Researcher: The target is a TIGR01621 family pseudouridine synthase from Pseudomonadota.

Target sequence: MSCYTLLATCDDFVVIDKQPGISVHKDDQLTGLTMRLSEDLGESVFLVHRLDKVTSGVMIFARHSLAAAKLSALFRERQVNKYYLALSDKKPSKKQGSVKGDMVRSRRATWRLATTVNNPAVTRFFSQAVDPGKRLFLLKPETGKTHQIRVAMKSISAPIVGDALYASSLADRTYLHAWQLHFRYDGQDHHYRSDPAEGEFFLTQSVANQLAVWGDPQQLPWPKS

Starting minibinder: MARLFKFRERGNLVLQIREGDRILHEITTPPSASERTRRRIIRFARRFARRDYGVREIEIIRV

Modelled complex:
Amino acid sequence: MSCYTLLATCDDFVVIDKQPGISVHKDDQLTGLTMRLSEDLGESVFLVHRLDKVTSGVMIFARHSLAAAKLSALFRERQVNKYYLALSDKKPSKKQGSVKGDMVRSRRATWRLATTVNNPAVTRFFSQAVDPGKRLFLLKPETGKTHQIRVAMKSISAPIVGDALYASSLADRTYLHAWQLHFRYDGQDHHYRSDPAEGEFFLTQSVANQLAVWGDPQQLPWPKS
Amino acid sequence: MARLFKFRERGNLVLQIREGDRILHEITTPPSASERTRRRIIRFARRFARRDYGVREIEIIRV
């Protein structure tokens, strides 16, 4: 079974859909996603941003040094719009808004939000009930901190379905997906989208209908942070 | 403190910037790449590590 699907290729970069449960880096001496992609393409591949192992969805990799420098700068300078989907089976403390706070290490490889905002993680979101007991979240992280969305979802009492670190519910996967990636590169706008392809709770008609309603998330009236 | 590691895995040249056990950045180059390409990638990785991660000394780990 392939660990990714190729979505787009150009001279400077490739765009893929990462399967859930695939590590970007080598894990337990096994080949990571970056190495598999390099082997498949027969060329050097440069990692410029990360997804958690449990997260599926859109990723971009540079194909040469100059592209890697340009793309890394876009991510570092927060010039890439990232849009994620998550499911929760708990009632959130708020149905839309912003989550902001410094990220601090917690017990058992987890993170939590502090009350301070020295270098805060910032996540904006909308949500909609989709199926009995399920609420779909559309999230726009403005930062790229480790576990940021998972912590943000827990902080509003709506931990992600199937998240072994931050939730008590078991499921066929962790229900977090990198849905769309939007950025400007060399004077051109790039929009990449991949709808969830795995997970029974993502693959319902109600979820598909909601994705159609949200459409282009860049056009939505995002809450101020 | 971030450090730059270089090694081979399944014939691939791998360069990683690590902070402790956490991998912050990775470059993978296939075994079919020329020696000239490998030298260019190593030079880039050193500059990138120094510029973007503040790595002052390169530690070479063979695996």
């Amino acid at each position: 079974m392939s660990c990714y699907t190729l979505l787009a290729t150009c001279d400077d970069f490739v765009v893929i859909d990462k399967q859930p449960g695939i590590s970007v880096h080598k894990d337990d001496q096994l080949t990571g996603l970056t190495m598999r992609l390099s082997e498949d393409l027969g060329e050097s591949v440069f990692l410029v941003h990360r997804l958690d192992k449990v997260t599926s969805g859109v990723m971009i990799f540079a194909r040469h040094s100059l592209a890697a420098a340009k793309l890394s700068a876009l991510f570092r300078e927060r010039q890439v719009n990232k849009y994620y989907l998550a499911l929760s089976d708990k009632k959130p403390s708020k149905k839309q808004g912003s989550v902001k706070g410094d990220m601090v290490r917690s017990r058992r490889a987890t993170w939590r939000l502090a009350t301070t905002v020295n270098n805060p993680a910032v996540t904006r979101f909308f949500s909609q009930a989709v199926d009995p007991g399920k609420r779909l979240f559309l999230l726009k992280p403005e930062t790229g901190k480790t576990h940021q969305i998972r912590v943000a979802m827990k902080s509003i009492s709506a931990p992600i379905v199937g998240d072994a670190l931050y939730a008590s519910s078991l499921a066929d996967r962790t229900y977090l997906h990198a849905w769309q990636l939007h950025f400007r590169y060399d004077g051109q706008d790039h929009h990449y989208r991949s709808d969830p392809a795995e997970g029974e709770f993502f693959l319902t008609q109600s979820v598909a209908n909601q994705l159609a309603v949200w459409g282009d998330p860049q056009q939505l009236p995002w809450p101020k942070s | 403190m971030a450090r730059l590691f270089k090694f081979r895995e399944r014939g691939n040249l791998v360069l990683q910037i690590r902070e402790g056990d956490r991998i912050l950045h990775e470059i993978t180059t296939p075994p079919s790449a020329s020696e000239r390409t490998r030298r260019r990638i190593i030079r880039f990785a050193r500059r990138f590590a120094r510029r973007d991660y503040g790595v002052r000394e390169i530690e070479i780990i063979r695996v």

Modeller: Every structure and binding outcome here is computed rather than measured.

Researcher: What is the impact of D to F at binder position 52?

Modeller: Predicted binding strength increases, so this mutant becomes the baseline. In the binder's first helix, D52 forms a salt bridge with target R76, whereas F52 rests against that arginine. An aromatic ring can lie along an arginine side chain, which may be worth more here than the charge pair.

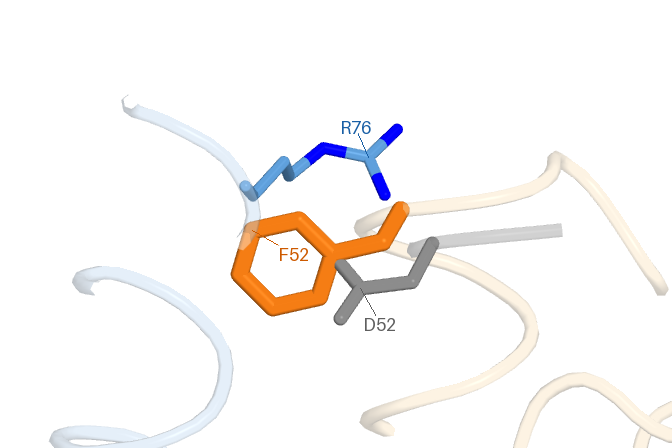
D to F at position 52 beside target R76, with the old side chain gray, the new one orange and target residues blue. Throughout, dashed lines are the polar contacts of just the one model drawn; the text follows the consensus of the predictions, so the two can differ.

Researcher: In what direction, if any, does H to R at position 25 move binding?

Modeller: Sharply downward in the prediction, with no reliable bound arrangement. Binder H25, on the third strand, only grazes target L47 and S72, so its contacts hardly explain this. Arginine's length or charge may be hard to accommodate. We keep histidine.

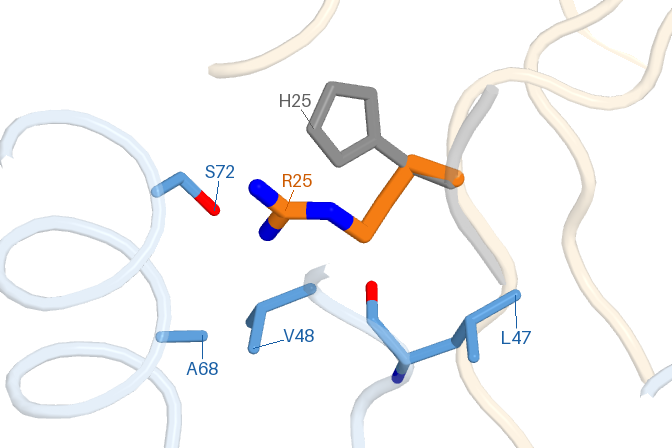
H to R at position 25, overlaid on the earlier pose, with target L47, V48, A68 and S72.

Researcher: True or false: E to Q at position 26 outperforms the baseline.

Modeller: False, it is predicted to underperform, so glutamate stays. Binder E26, also on the third strand, lies against target T34 and L47 and shares a backbone hydrogen bond with L47. Glutamine keeps its hold on L47 but loses T34, which may account for the drop.

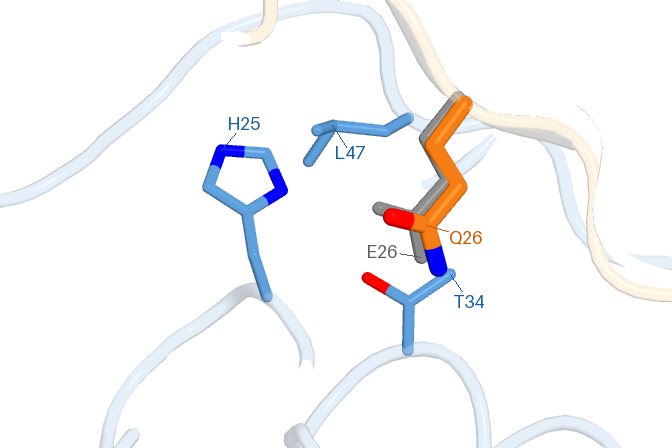
E to Q at position 26, with target H25, T34 and L47.

Researcher: P to Y at position 30: gain, loss or wash?

Modeller: A large predicted loss, and the mutant finds no convincing placement. Binder P30 sits in the loop after the third strand, against target G42 and E43. Tyrosine may be too bulky there, or the loop may need proline's rigidity. Proline stays.

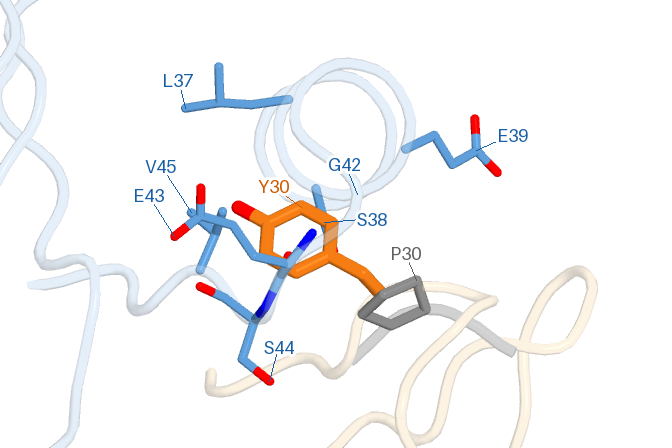
P to Y at position 30, overlaid on the earlier pose, with target S38, E39, G42 and E43.

Researcher: Up, down or flat for I to D at position 27?

Modeller: Far down, as modelled. Binder I27 makes a hydrophobic contact from the third strand to target F46, and with aspartate the complex becomes uncertain. Burying a negative charge against that ring is probably costly, and aspartate also suits strands poorly. We retain isoleucine.

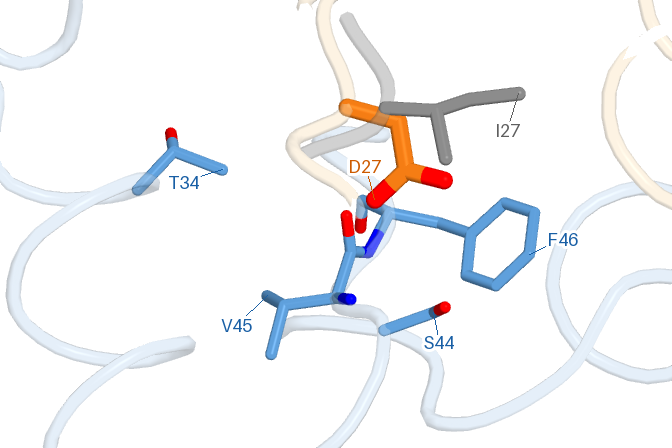
I to D at position 27, overlaid on the earlier pose, with target T34, S44, V45 and F46.

Researcher: What does E to M at position 26 do to affinity?

Modeller: It raises predicted affinity greatly, giving a new baseline. Methionine preserves glutamate's contacts with target T34 and L47, including the backbone bond, and also reaches L30 and T31. A flexible, nonpolar chain seems to fill this patch better than glutamate or glutamine. Nearby, binder V14 now meets target M35. Binder T28 trades its packing and backbone bond with target S38 for side-chain hydrogen bonds to S38 and the T34 backbone, while binder R22 loses a bond to the backbone of target G144.

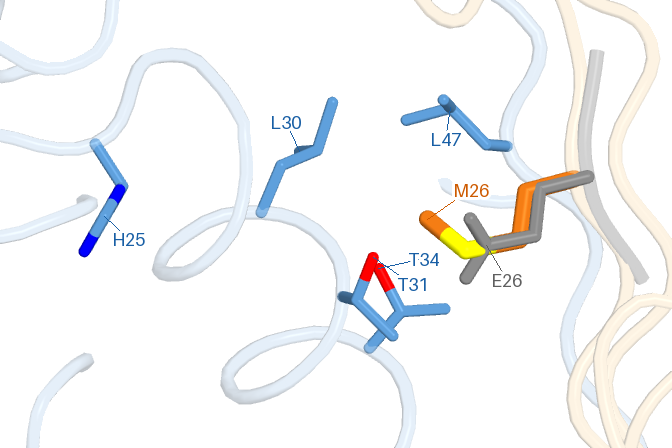
E to M at position 26, with target L30, T31, T34 and L47.

Researcher: How does F to K at position 52 affect binding strength?

Modeller: Predicted strength decreases steeply, and no dependable complex emerges. Lysine replaces the ring lying on target R76 with a positive charge. Repulsion is a plausible cause, since both aspartate and phenylalanine can engage that arginine. F52 stays.

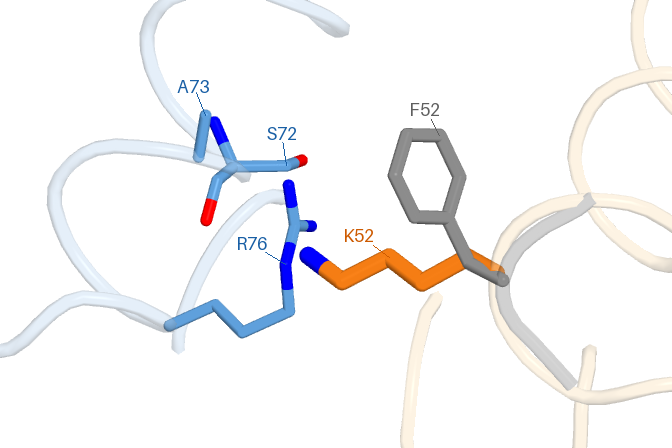
F to K at position 52, overlaid on the earlier pose, with target S72, A73 and R76.

Researcher: Which way, if any, does F to L at position 44 move things?

Modeller: Predicted binding stays about where it is, and the baseline keeps phenylalanine. From the first helix, binder F44 touches target F46 and S65, while leucine touches only S65. The ring's contact with F46 appears dispensable, at least with another hydrophobic residue in its place.

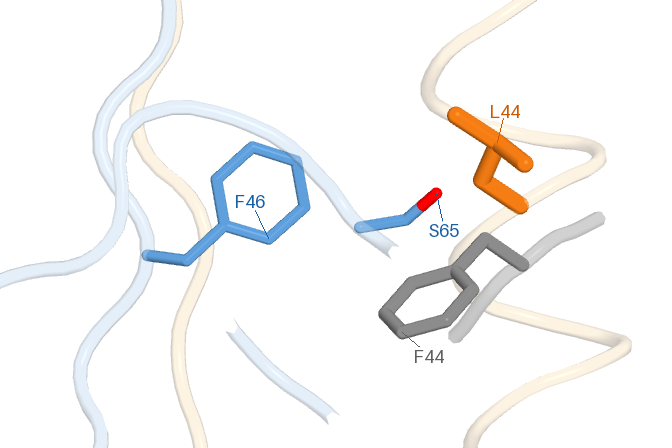
F to L at position 44, with target F46 and S65.

Researcher: True or false: M to F at position 26 beats the baseline.

Modeller: False, it is predicted to fall far short, so methionine remains. Binder M26 fits among target L30, T31, T34 and L47, but the phenylalanine mutant has no trustworthy placement. Hydrophobicity alone seems insufficient: a broad, rigid ring may not fit where a slender chain can bend.

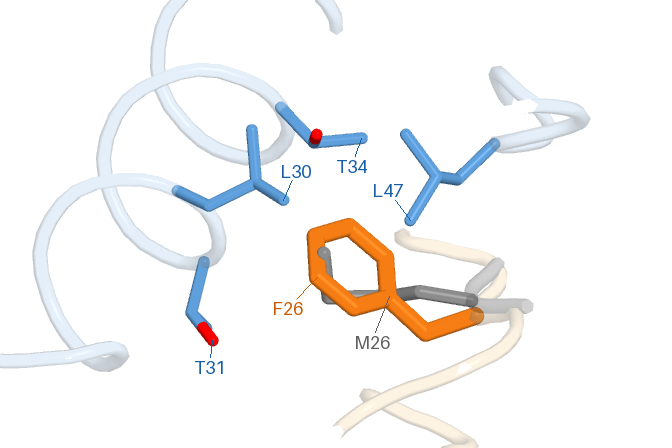
M to F at position 26, with target L30, T31, T34 and L47.

Researcher: Gain, loss or wash for T to K at position 28?

Modeller: A heavy loss in the prediction, which leaves the binder's position unresolved. Binder T28, on the third strand, nestles against target T34 and M35, hydrogen-bonds to S38 and the T34 backbone, and pairs its own backbone with V45. That space is probably too tight for a long, charged chain. We keep threonine.

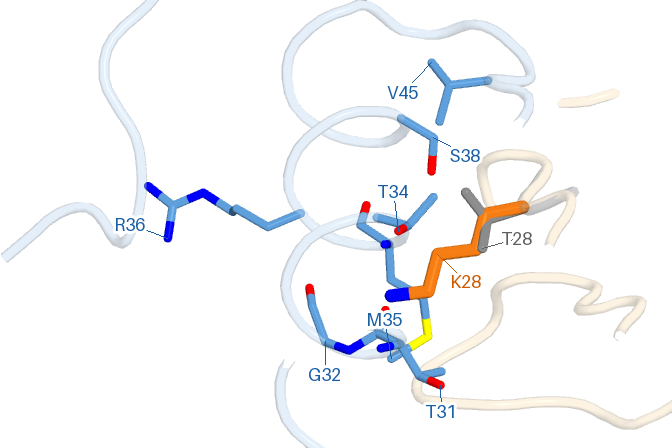
T to K at position 28, overlaid on the earlier pose, with target T34, M35, S38 and V45.

Researcher: With M26 now in place, is P to Y at position 30 up, down or flat?

Modeller: Predicted binding is again far down, so proline stays. In this baseline, binder P30 lies against target S38, E39, G42 and E43. Tyrosine gives up that packing for a backbone hydrogen bond to S38. Binder T29 gains contact with target S44, but binder T28 loses its bond to S38. The compact proline seems to seat this loop better.

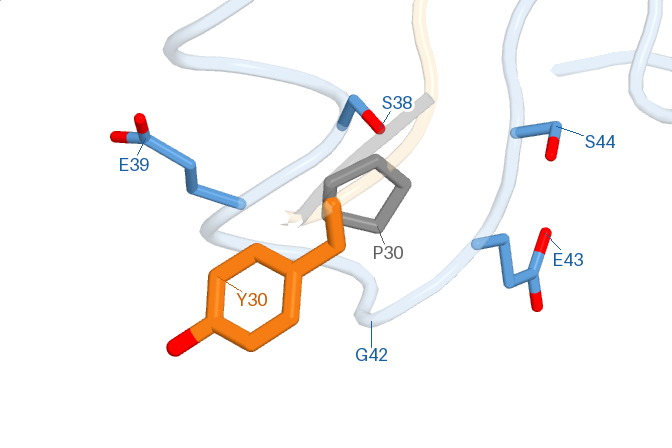
P to Y at position 30, with target S38, E39, G42, E43 and S44.

Researcher: What does V to H at position 14 do to affinity?

Modeller: It reduces expected affinity, and valine stays. Binder V14, on the second strand, touches target M35, and histidine touches T31 as well. However, binder T28 exchanges its hydrogen bonds to target T34 and S38 for packing and a backbone bond at S38, and binder P30 slips off S38. The larger, more polar residue may unsettle the neighbouring fit.

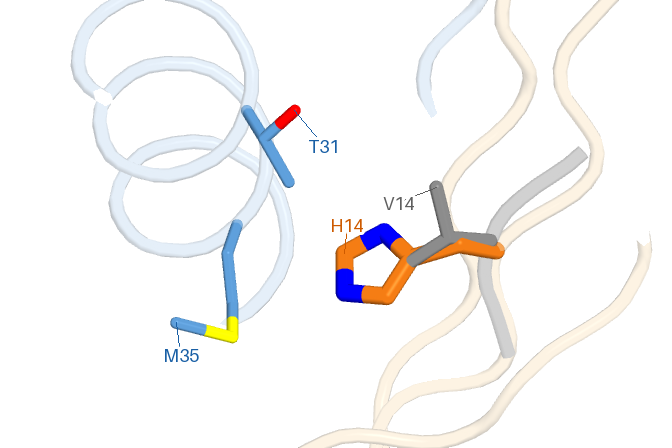
V to H at position 14, with target T31 and M35.

Researcher: And the impact of V to E at position 14?

Modeller: Computed binding strength decreases greatly, so we again keep valine. Glutamate still touches target M35, and the binder gains a salt bridge from E9 to target K26 and a hydrogen bond from R10 to target T31. But binder Q16 loses its bond to T31, and binder M26 loses target L30 and T31. The new polar contacts apparently cannot compensate, and both mutants suggest a small nonpolar residue belongs beside M35.

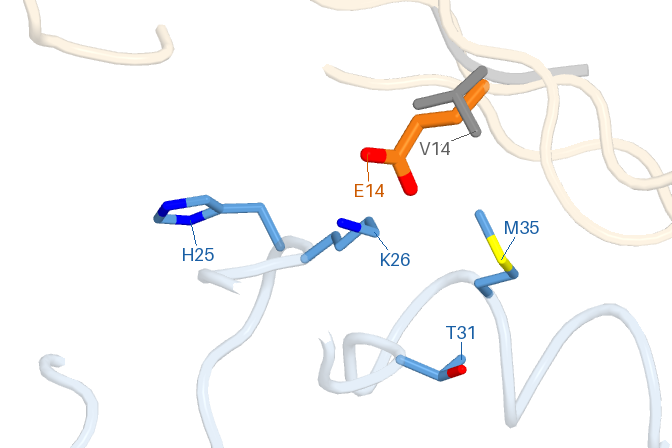
V to E at position 14, with target H25, K26, T31 and M35.

Researcher: In what direction, if any, does Q to L at position 16 take binding?

Modeller: Downward, by prediction, so glutamine remains. Binder Q16 hydrogen-bonds from the second strand to target T31. Leucine's side chain cannot do that and finds no lasting contact, while binder P30 also loses target E39. This position seems to benefit from a polar group.

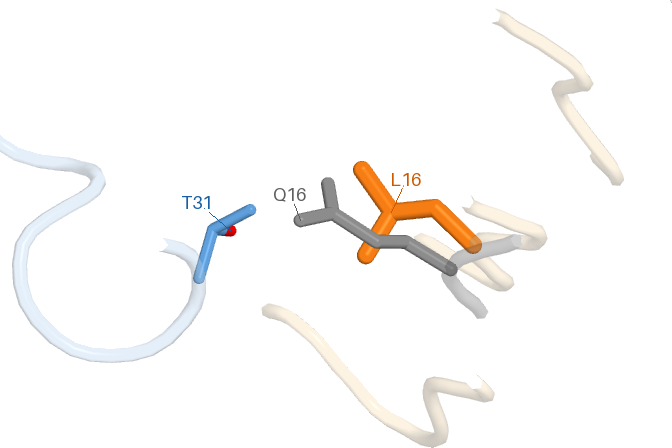
Q to L at position 16, with target T31.

Researcher: True or false: T to V at position 28 outperforms the baseline.

Modeller: True, it is predicted to bind better and becomes the baseline. Valine gives up threonine's hydrogen bonds to target T34 and S38, but packs against T34, M35 and S38 and retains the backbone pairing with V45. Unlike lysine, it keeps threonine's compact, branched shape, so fit probably matters more than the hydroxyl. The gain comes even though binder V14 loses target M35, and binder P30 loses target S38 and E39.

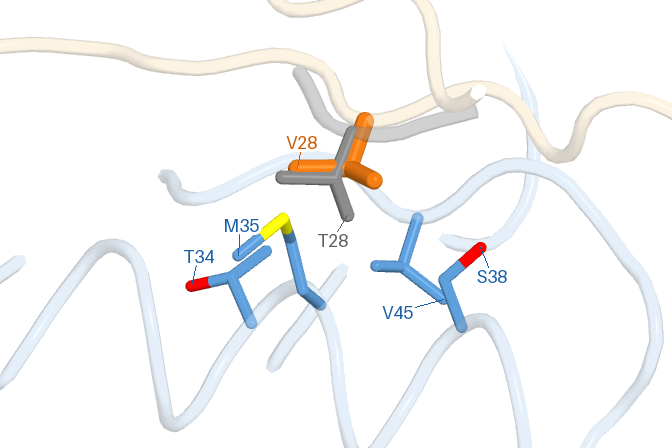
T to V at position 28, with target T34, M35, S38 and V45.

Researcher: F to Y at position 48: gain, loss or wash?

Modeller: Roughly a wash in the prediction, so phenylalanine stays. Binder F48, in the first helix, rests on target S72, whereas tyrosine hydrogen-bonds to target R76 instead. The two interactions appear to be worth about the same.

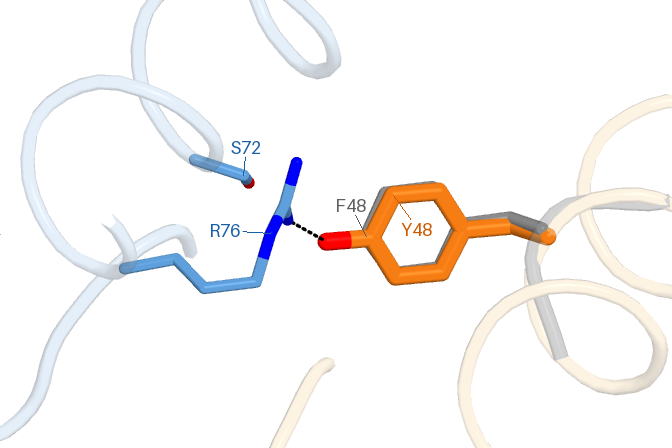
F to Y at position 48, with target S72 and R76.

Researcher: Which design comes out best overall?

Modeller: The one carrying D to F at position 52, E to M at position 26 and T to V at position 28. It is predicted to bind far better than the start, with a confidently modelled interface.

Final sequence: MARLFKFRERGNLVLQIREGDRILHMIVTPPSASERTRRRIIRFARRFARRFYGVREIEIIRV

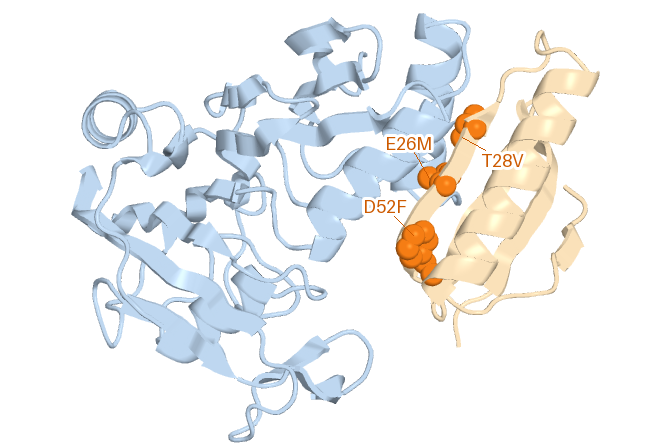
The whole final complex, with the target pale blue, the binder pale orange and side chains that differ from the start as orange spheres.

Researcher: What does this target want from a binder?

Modeller: The predictions favor a strand whose backbone pairs with target V45 and L47. Along it, they favor flexible, nonpolar methionine at binder position 26, a hydrophobic residue at 27 against target F46, and compact valine at 28 against target T34, M35 and S38. Around that strand, the binder does best with histidine at 25, proline at 30, valine at 14, a hydrogen-bonding side chain at 16 for target T31, and an aromatic ring at 52 on target R76. Binder positions 44 and 48 tolerate the conservative swaps tried.

The predictions argue against bulky rings at binder positions 26 and 30, glutamine at 26, larger polar residues at 14, a negative charge at 27, and long, positively charged side chains at 25, 28 and 52.